The target is a STAS/SEC14 domain-containing protein from Pseudoalteromonadaceae, with this sequence: MEFKNHYGSVSIITDGPIIIGQFSGNINARLVNDFAVDLKKHISALAGKPWAYISHSTQLLATTPDAERGFTHLFRALQGTNCIATAYMFSSSIVLNQMKRIIAQAQSPIQIMDCLFDDLDSAKAYVLKQLEFAEMAC

The site combines a helical stretch of the target, from Tyr126 to Ala134, with loops that carry Ile84 and Pro109. It offers both nonpolar surface, such as the ring of Phe133, and polar groups, such as the amide of Gln130.

The binder is a nanobody, numbered sequentially rather than by an antibody scheme, and it starts as: EVQLVESGGGLVQPGGSLTLSCAASGFISSNTDTAWYRQAPGKKRELVAYINNSDIMVYMKSVKGRFTISRDNAKNSVYLQMNSLRAEDTAVYYCAALELRSGTSYWGQGTLVTVSS

Co-folded model of the target and the binder:
């Protein structure tokens, strides 16, 4: 589902256990809340199975301070949801610096420079290795 | 090539605690994910706890709050602290690792944990 206003937009698409968040433009706290509600529905549909998140945000320009706080809250809330891998696609140094702050404030161990990708296929290949490993039944 | 050897299994009473250790012969690094799996007799192997290359930790619902995965890169070792053990935790526990650059996975031989009531 897509949510948008005059300044920006957010949508979620899925590819099996991969949840992809697509952000464009300038993101306010209302869009973060809409994203969080929709994301939680997708996580619930996975019924506790391991999953991975890709931030497809090459069109993301910036977030407001209130939106940064909203993301921080969301990152904390997701720590119990079996997300085993994350990958990020950003074009903006502003966004990268905002994400570093969010990760730090949420007390997340993510080393974002180790999970930056230039294209969706590379991001998918990275998280699929981890998902396939986690799902091994031998 | 990496070899993984589990230890610390044994017989324990319900409510008790055990620490499983997994010693690796190769390097456990920021490019390696590690996990603990378990298999009870007649059942499929299931993921118990996962720690990815960025130290994100994930637990199955039935062990969350009772088990803690950790790793010590200096000792090339991964641990599973198991507290408040229950009879349904009885299984062979396997340490496993994924080398992200190659995509190769490695598995230990397993260590038996028996929780008897």
């Amino acid at each position: 589902m897509e949510f948008k206003n005059h300044y920006g937009s957010v949508s979620i698409i899925t590819d099996g256990p991969i949840i992809i968040g697509q952000f464009s433009g300038n993101i306010n706290a209302r869009l973060v809340n809409d994203f969080a509600v929709d994301l939680k529905k997708h996580i619930s549909a996975l019924a506790g199975k391991p999953w991975a998140y890709i931030s497809h945000s090459t069109q993301l320009l910036a977030t407001t301070p209130d939106a940064e706080r909203g993301f921080t809250h969301l990152f904390r809330a997701l720590q119990g949801t079996n997300c085993i891998a994350t990958a990020y696609m950003f074009s903006s140094s502003i966004v990268l610096n905002q994400m570093k702050r969010i990760i730090a404030q949420a007390q997340s161990p993510i080393q974002i420079m180790d999970c930056l990708f230039d294209d969706l296929d590379s991001a998918k290949a990275y998280v699929l290795k981890q998902l396939e490993f986690a799902e091994m039944a031998c | 090539e990496v070899q993984l050897v589990e230890s610390g299994g044994g017989l324990v009473q319900p409510g008790g605690s055990l620490t499983l250790s997994c010693a690796a012969s190769g390097f456990i690094s920021s490019n390696t994910d590690t996990a603990w799996y378990r298999q009870a007799p007649g059942k499929k192997r299931e993921l118990v706890a996962y720690i990815n290359n960025s130290d994100i930790m994930v637990y199955m619902k039935s062990v969350k709050g009772r088990f803690t995965i950790s790793r010590d890169n200096a000792k090339n070792s991964v641990y599973l602290q198991m507290n408040s053990l229950r009879a349904e935790d009885t299984a062979v526990y396997y340490c496993a690792a994924l080398e992200l650059r190659s995509g190769t996975s490695y598995w230990g031989q397993g260590t038996l944990v028996t929780v008897s009531s």

This design is the first reference, and any variant that improves on the reference takes its place. All structures and outcomes here come from computation, with nothing measured in an assay.

If the binder is given Asp33 to Gln, Thr34 to Arg and Ser54 to Val, it is predicted to bind the target far worse. In the reference, Asp33 of CDR1 hydrogen bonds to target Gln130 and rests against Phe133. The binder's Thr34 has no lasting contact, and Ser54 of CDR2 only grazes the target loop from Pro109 to Gln111. The variant cannot be placed reliably on the target, so its contacts offer no explanation.

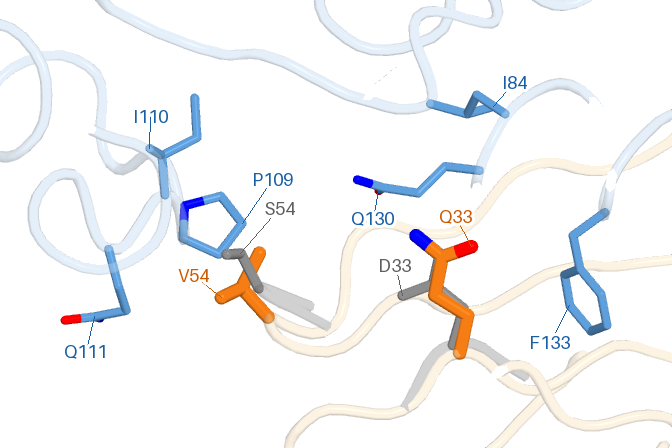
Asp33 to Gln and Ser54 to Val, with old side chains in gray, new ones in orange, and target residues including Pro109, Gln130 and Phe133 in blue. Each close-up shows one of several predicted models, with close polar atoms joined by dashes; the description keeps to bonds found in a majority of the models.

With Asp33 to Gln, Ser54 to Val and Ser102 to Thr, the binder's modelled engagement with the target fades sharply. Ser102 in CDR3 has no regular partner on the target, and again no dependable pose emerges. The loss recurs without Arg34, which casts suspicion on the two shared replacements without separating them.

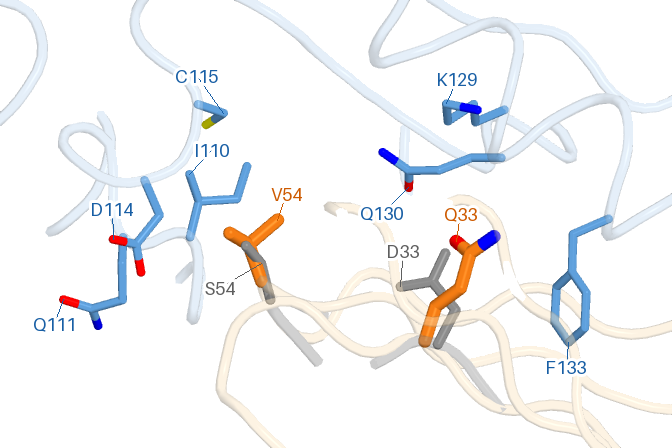
Ser54 to Val and Asp33 to Gln, shown with target Ile110, Gln111, Gln130 and Phe133.

The short version for Asp33 to Gln with Gly103 to Gln: worse predicted binding. Gly103 in CDR3 has no steady contact to lose, and the variant's placement is uncertain. Gln33 is common to every variant so far, suggesting that it is a poor substitute for aspartate in the starting context, although it never appears alone.

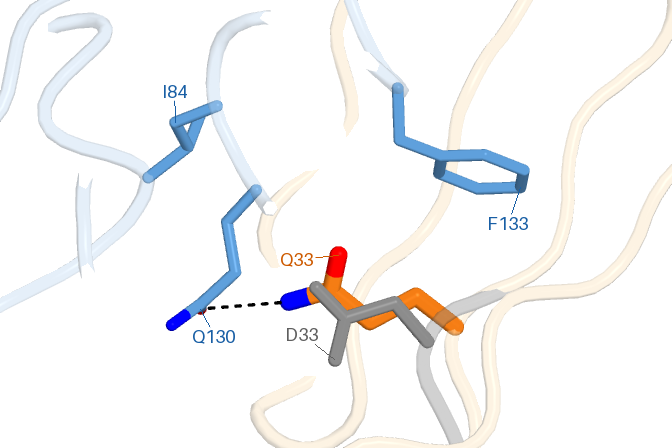
Asp33 to Gln beside target Ile84, Gln130 and Phe133.

The variant with Thr34 to Arg, Val58 to Leu and Gly103 to Gln binds the target better, according to the prediction, and becomes the reference. In CDR2, Val58 lay against target Asn82 and Ile84, whereas the longer leucine meets Pro50. Gln103 supplies a side chain where glycine had none and lays it along target Tyr126 and Lys129. Arg34 merely brushes target Phe133.

The whole binder also shifts. Its Asn31 gains a hydrogen bond to target Asp114, its Leu47 reaches target Ala134, and its Ile56 settles on target Ile84. Meanwhile, binder Asp33 lets go of target Gln130, and binder Arg45 leaves target Ala137. The gain may owe as much to this new seating as to any one side chain.

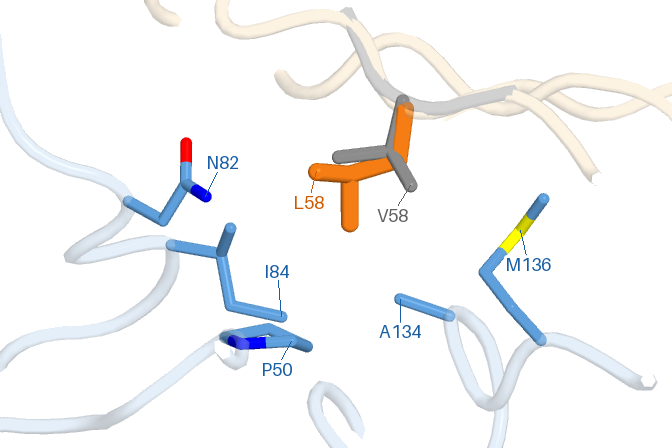
Val58 to Leu near target Pro50, Asn82 and Ile84, with the old binder laid onto the new pose.

If this reference is given Asn53 to Glu, Ser54 to Arg and Leu100 to Tyr, it is expected to bind far worse. Beforehand, Ser54 sits against target Pro109, Asn53 skims the same proline, and Leu100 of CDR3 leans on target Gln130. The variant has no trustworthy pose. Charges beside a nonpolar ring could be costly, as could the bulk of tyrosine against the helix.

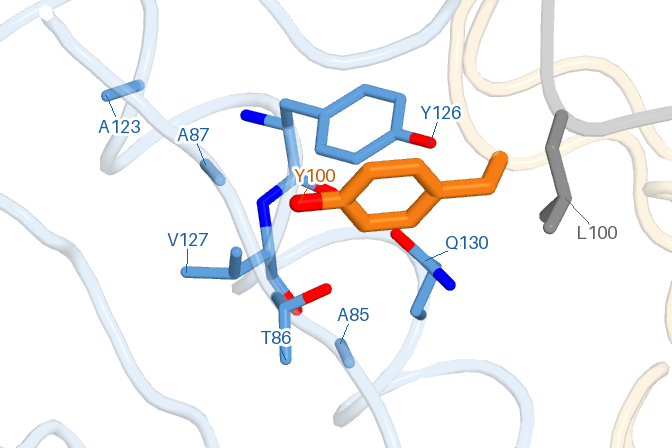
Leu100 to Tyr, laid onto the earlier design's pose, with target Tyr126, Val127 and Gln130.

With Asp33 to Gly, Asn52 to Asp and Tyr59 to Glu, predicted engagement falls steeply. In the reference, Asp33 touches target Phe133, Asn52 of CDR2 hydrogen bonds to the backbone of target Ile84, and Tyr59 just reaches target Met136. No clear arrangement is found for the variant. If Asn52 is the donor in that bond, aspartate could not stand in for it, and glycine leaves no side chain to cover the phenylalanine.

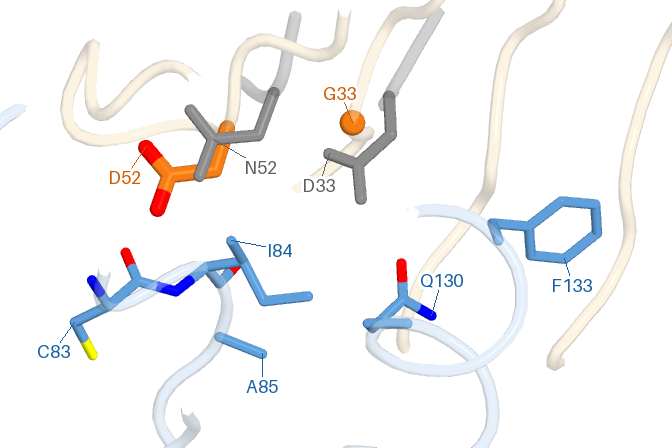
Asn52 to Asp and Asp33 to Gly, shown with target Ile84, Gln130 and Phe133.

The short version for Ser54 to Gly with Leu98 to Tyr: far worse computed binding. Leu98 of CDR3 nestles among target Lys129, Gln130 and Phe133, where a rigid aromatic ring may not fit. Glycine at 54 removes the side chain next to target Pro109 and may loosen CDR2. Both ideas are inferences, since the variant's position is unresolved.

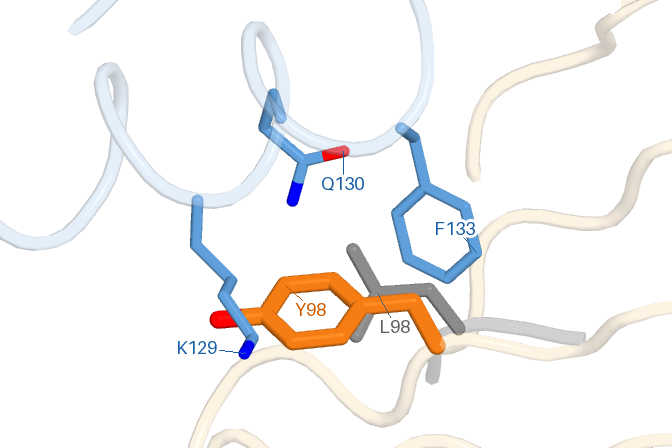
Leu98 to Tyr beside target Lys129, Gln130 and Phe133.

The variant with Tyr50 to Ile and Arg101 to Lys binds far worse in the prediction. Tyr50 of CDR2 spans target Ile84, Phe133 and Ala134, while Arg101 of CDR3 forms a salt bridge with target Asp114. Isoleucine lacks the broad ring, and lysine keeps the charge but not arginine's flat, forked tip. Without a reliable pose, either could be responsible.

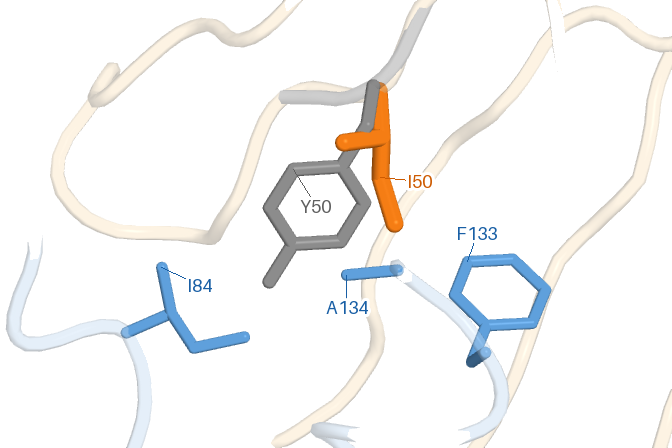
Tyr50 to Ile, overlaid on the earlier design's pose, with target Ile84, Phe133 and Ala134.

If the binder is given Asn31 to Ile and Leu98 to Thr, it is predicted to bind much more weakly. Asn31 of CDR1 lies against target Gln111 and hydrogen bonds to Asp114, which an isoleucine side chain cannot do. Threonine at 98 offers the target helix less nonpolar surface than leucine. These are plausible costs, though the variant yields no dependable contacts to check.

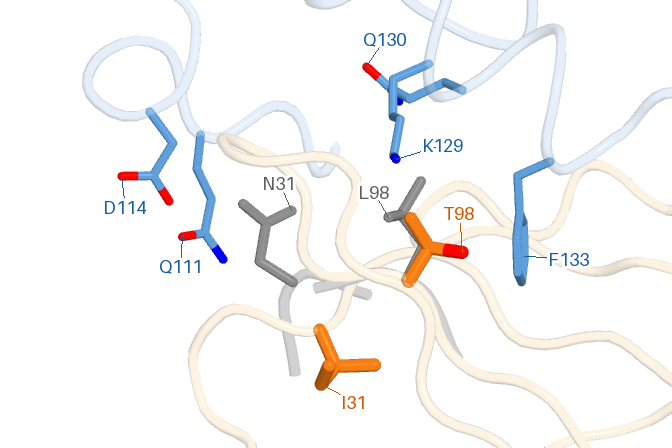
Leu98 to Thr and Asn31 to Ile, placed on the earlier design's pose, with target Gln111, Asp114, Gln130 and Phe133.

With Tyr50 to Trp and Leu98 to Trp, modelled engagement drops a long way. Both original residues touch target Phe133, and the variant finds no convincing placement. Two tryptophans may overcrowd this area, so more hydrophobic surface is not automatically useful.

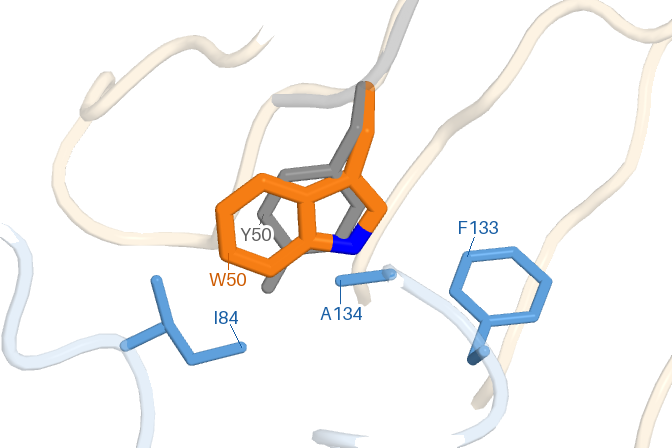
Tyr50 to Trp, laid onto the earlier design's pose, beside target Ile84, Phe133 and Ala134.

The short version for Asn31 to Asp, Leu58 to Phe and Tyr59 to Ser: far worse predicted binding. Aspartate at 31 would put a negative charge beside target Asp114, where asparagine made a hydrogen bond. Phenylalanine enlarges the residue facing target Pro50, and serine shortens the one grazing target Met136. Repulsion is a reasonable guess, but the pose is too uncertain to confirm it.

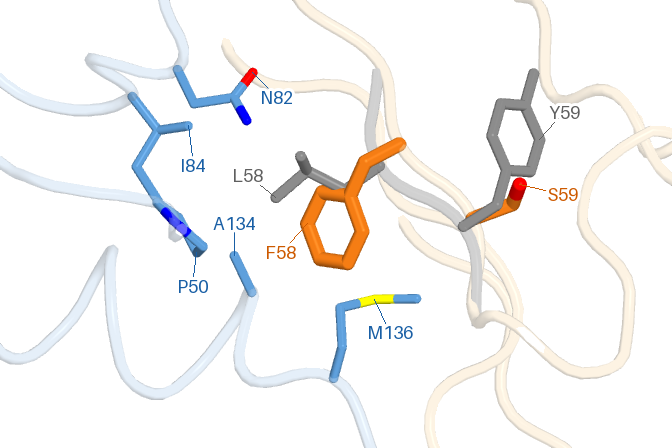
Leu58 to Phe and Tyr59 to Ser, overlaid on the earlier design's pose, with target Pro50, Asn82 and Met136.

The variant with Asp33 to Gln and Ser105 to Val binds better, as computed, and becomes the reference. Asp33 touched only target Phe133. The longer glutamine keeps that contact, lies against target Gln130, and hydrogen bonds to both Gln130 and the backbone of Ile84. In CDR3, Val105 adds nonpolar contact with target Phe133, where serine had no steady partner.

Gln33 also appeared in the early losing variants. The shifted pose may now put its amide where it can bridge the target's helix and loop, though its share of the gain cannot be separated from that of Val105.

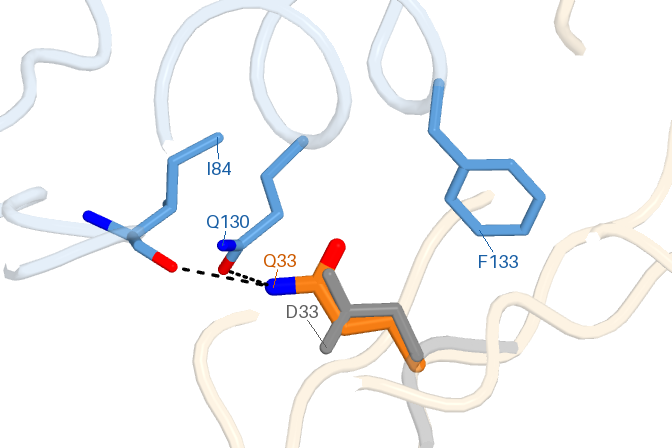
Asp33 to Gln among target Ile84, Gln130 and Phe133.

If the binder is given Tyr50 to Phe, Ile56 to Leu and Leu98 to Val, it is expected to bind far worse. Phe50 and Leu56 keep the same target partners as their predecessors. The shorter Val98 still touches target Phe133 but loses Lys129 and Gln130, and a new contact between binder Ser54 and target Pro109 does not compensate. Lost reach at 98 is the most visible explanation, although the other replacements may contribute.

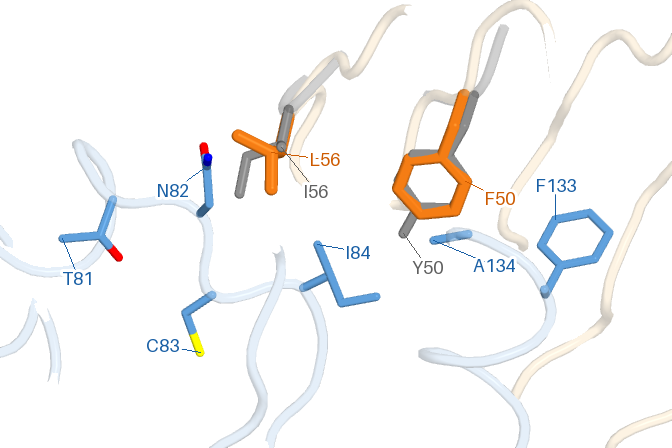
Tyr50 to Phe and Ile56 to Leu, shown with target Asn82, Ile84, Phe133 and Ala134.

With Ser54 to Val, Ile56 to Val and Thr104 to Asp, predicted engagement intensifies, and all three are carried forward. Ser54 had only a glancing contact with target Pro109, whereas valine sits against both Pro109 and Ile110, a good chemical match. The smaller Val56 keeps target Ile84 and gives up Asn82. Binder position 104 has no steady contact before or after. Val54 is the likeliest contributor, and its presence in early losses suggests that its value depends on the pose and the accompanying replacements.

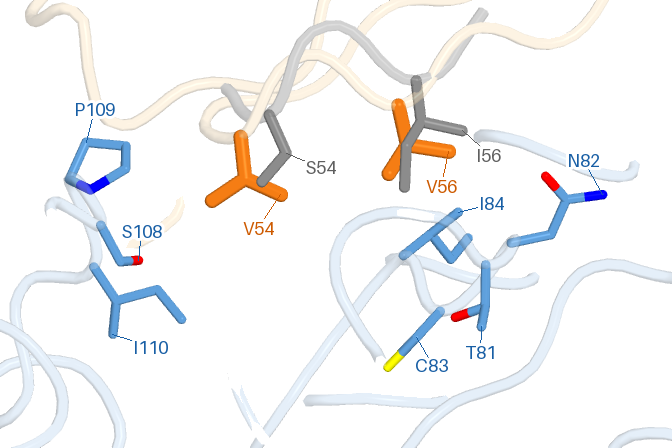
Ile56 to Val and Ser54 to Val beside target Asn82, Ile84, Pro109 and Ile110.

The variant with Ala35 to Ile and Asn53 to Leu binds worse in the prediction, so the reference stands. Ile35 in CDR1 keeps target Phe133 and adds Met136, and Leu53 rests on target Pro109, which asparagine only skimmed. Elsewhere, however, framework Tyr37 loses its hydrogen bond to the backbone of target Phe133, binder Tyr50 leaves that same residue, and binder Leu47 leaves target Ala134. The extra bulk at 35 may wedge these neighbours away from the helix.

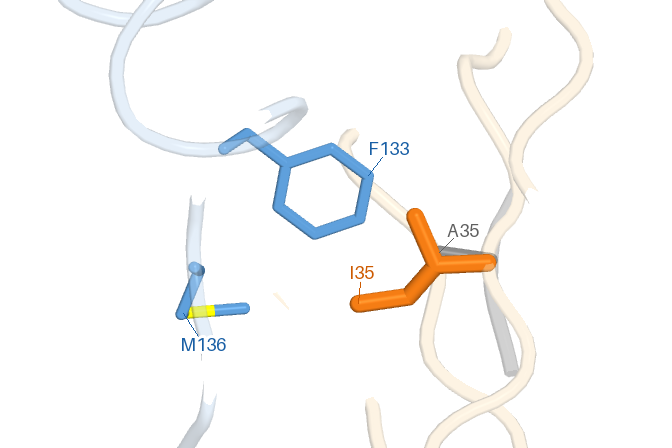
Ala35 to Ile beside target Phe133 and Met136.

The best design overall, predicted to bind far better than the start, is: EVQLVESGGGLVQPGGSLTLSCAASGFISSNTQRAWYRQAPGKKRELVAYINNVDVMLYMKSVKGRFTISRDNAKNSVYLQMNSLRAEDTAVYYCAALELRSQDVYWGQGTLVTVSS

It carries Asp33 to Gln, Thr34 to Arg, Ser54 to Val, Ile56 to Val, Val58 to Leu, Gly103 to Gln, Thr104 to Asp and Ser105 to Val.

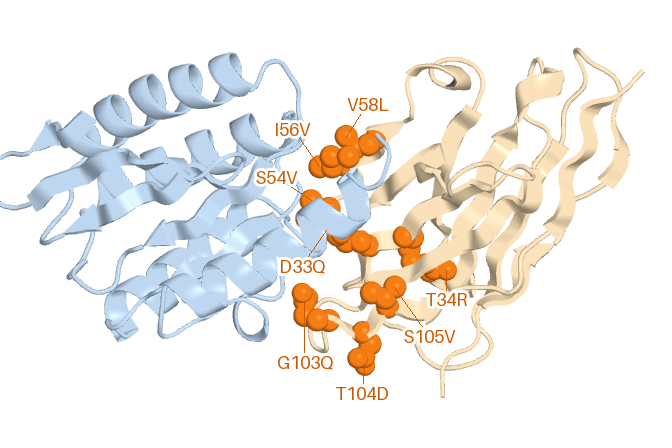
The whole final complex, with the target in pale blue, the binder in pale orange and side chains that differ from the start as orange spheres.

The predictions favor a binder that closely surrounds target Phe133, using small alanines at 35 and 96, tyrosine at 50, leucine at 98 and valine at 105. Modest aliphatic side chains at binder positions 54, 56 and 58 suit the target's loops at Pro109, Ile84 and Pro50, while binder Leu100 and Gln103 lie along the helix. Polar groups complete the fit: binder Gln33 bonds to target Gln130, it joins Tyr37 and Asn52 in holding the target's backbone, and a neutral amide at 31 and arginine at 101 meet target Asp114.

The predictions argue against extra bulk at binder positions 35 and 50, anything larger or smaller than leucine at 98, and acidic residues at 31 or 52. Because the replacements always come in groups, these preferences are inferences, and a replacement that fares badly in one pose may deserve another try when the pose changes.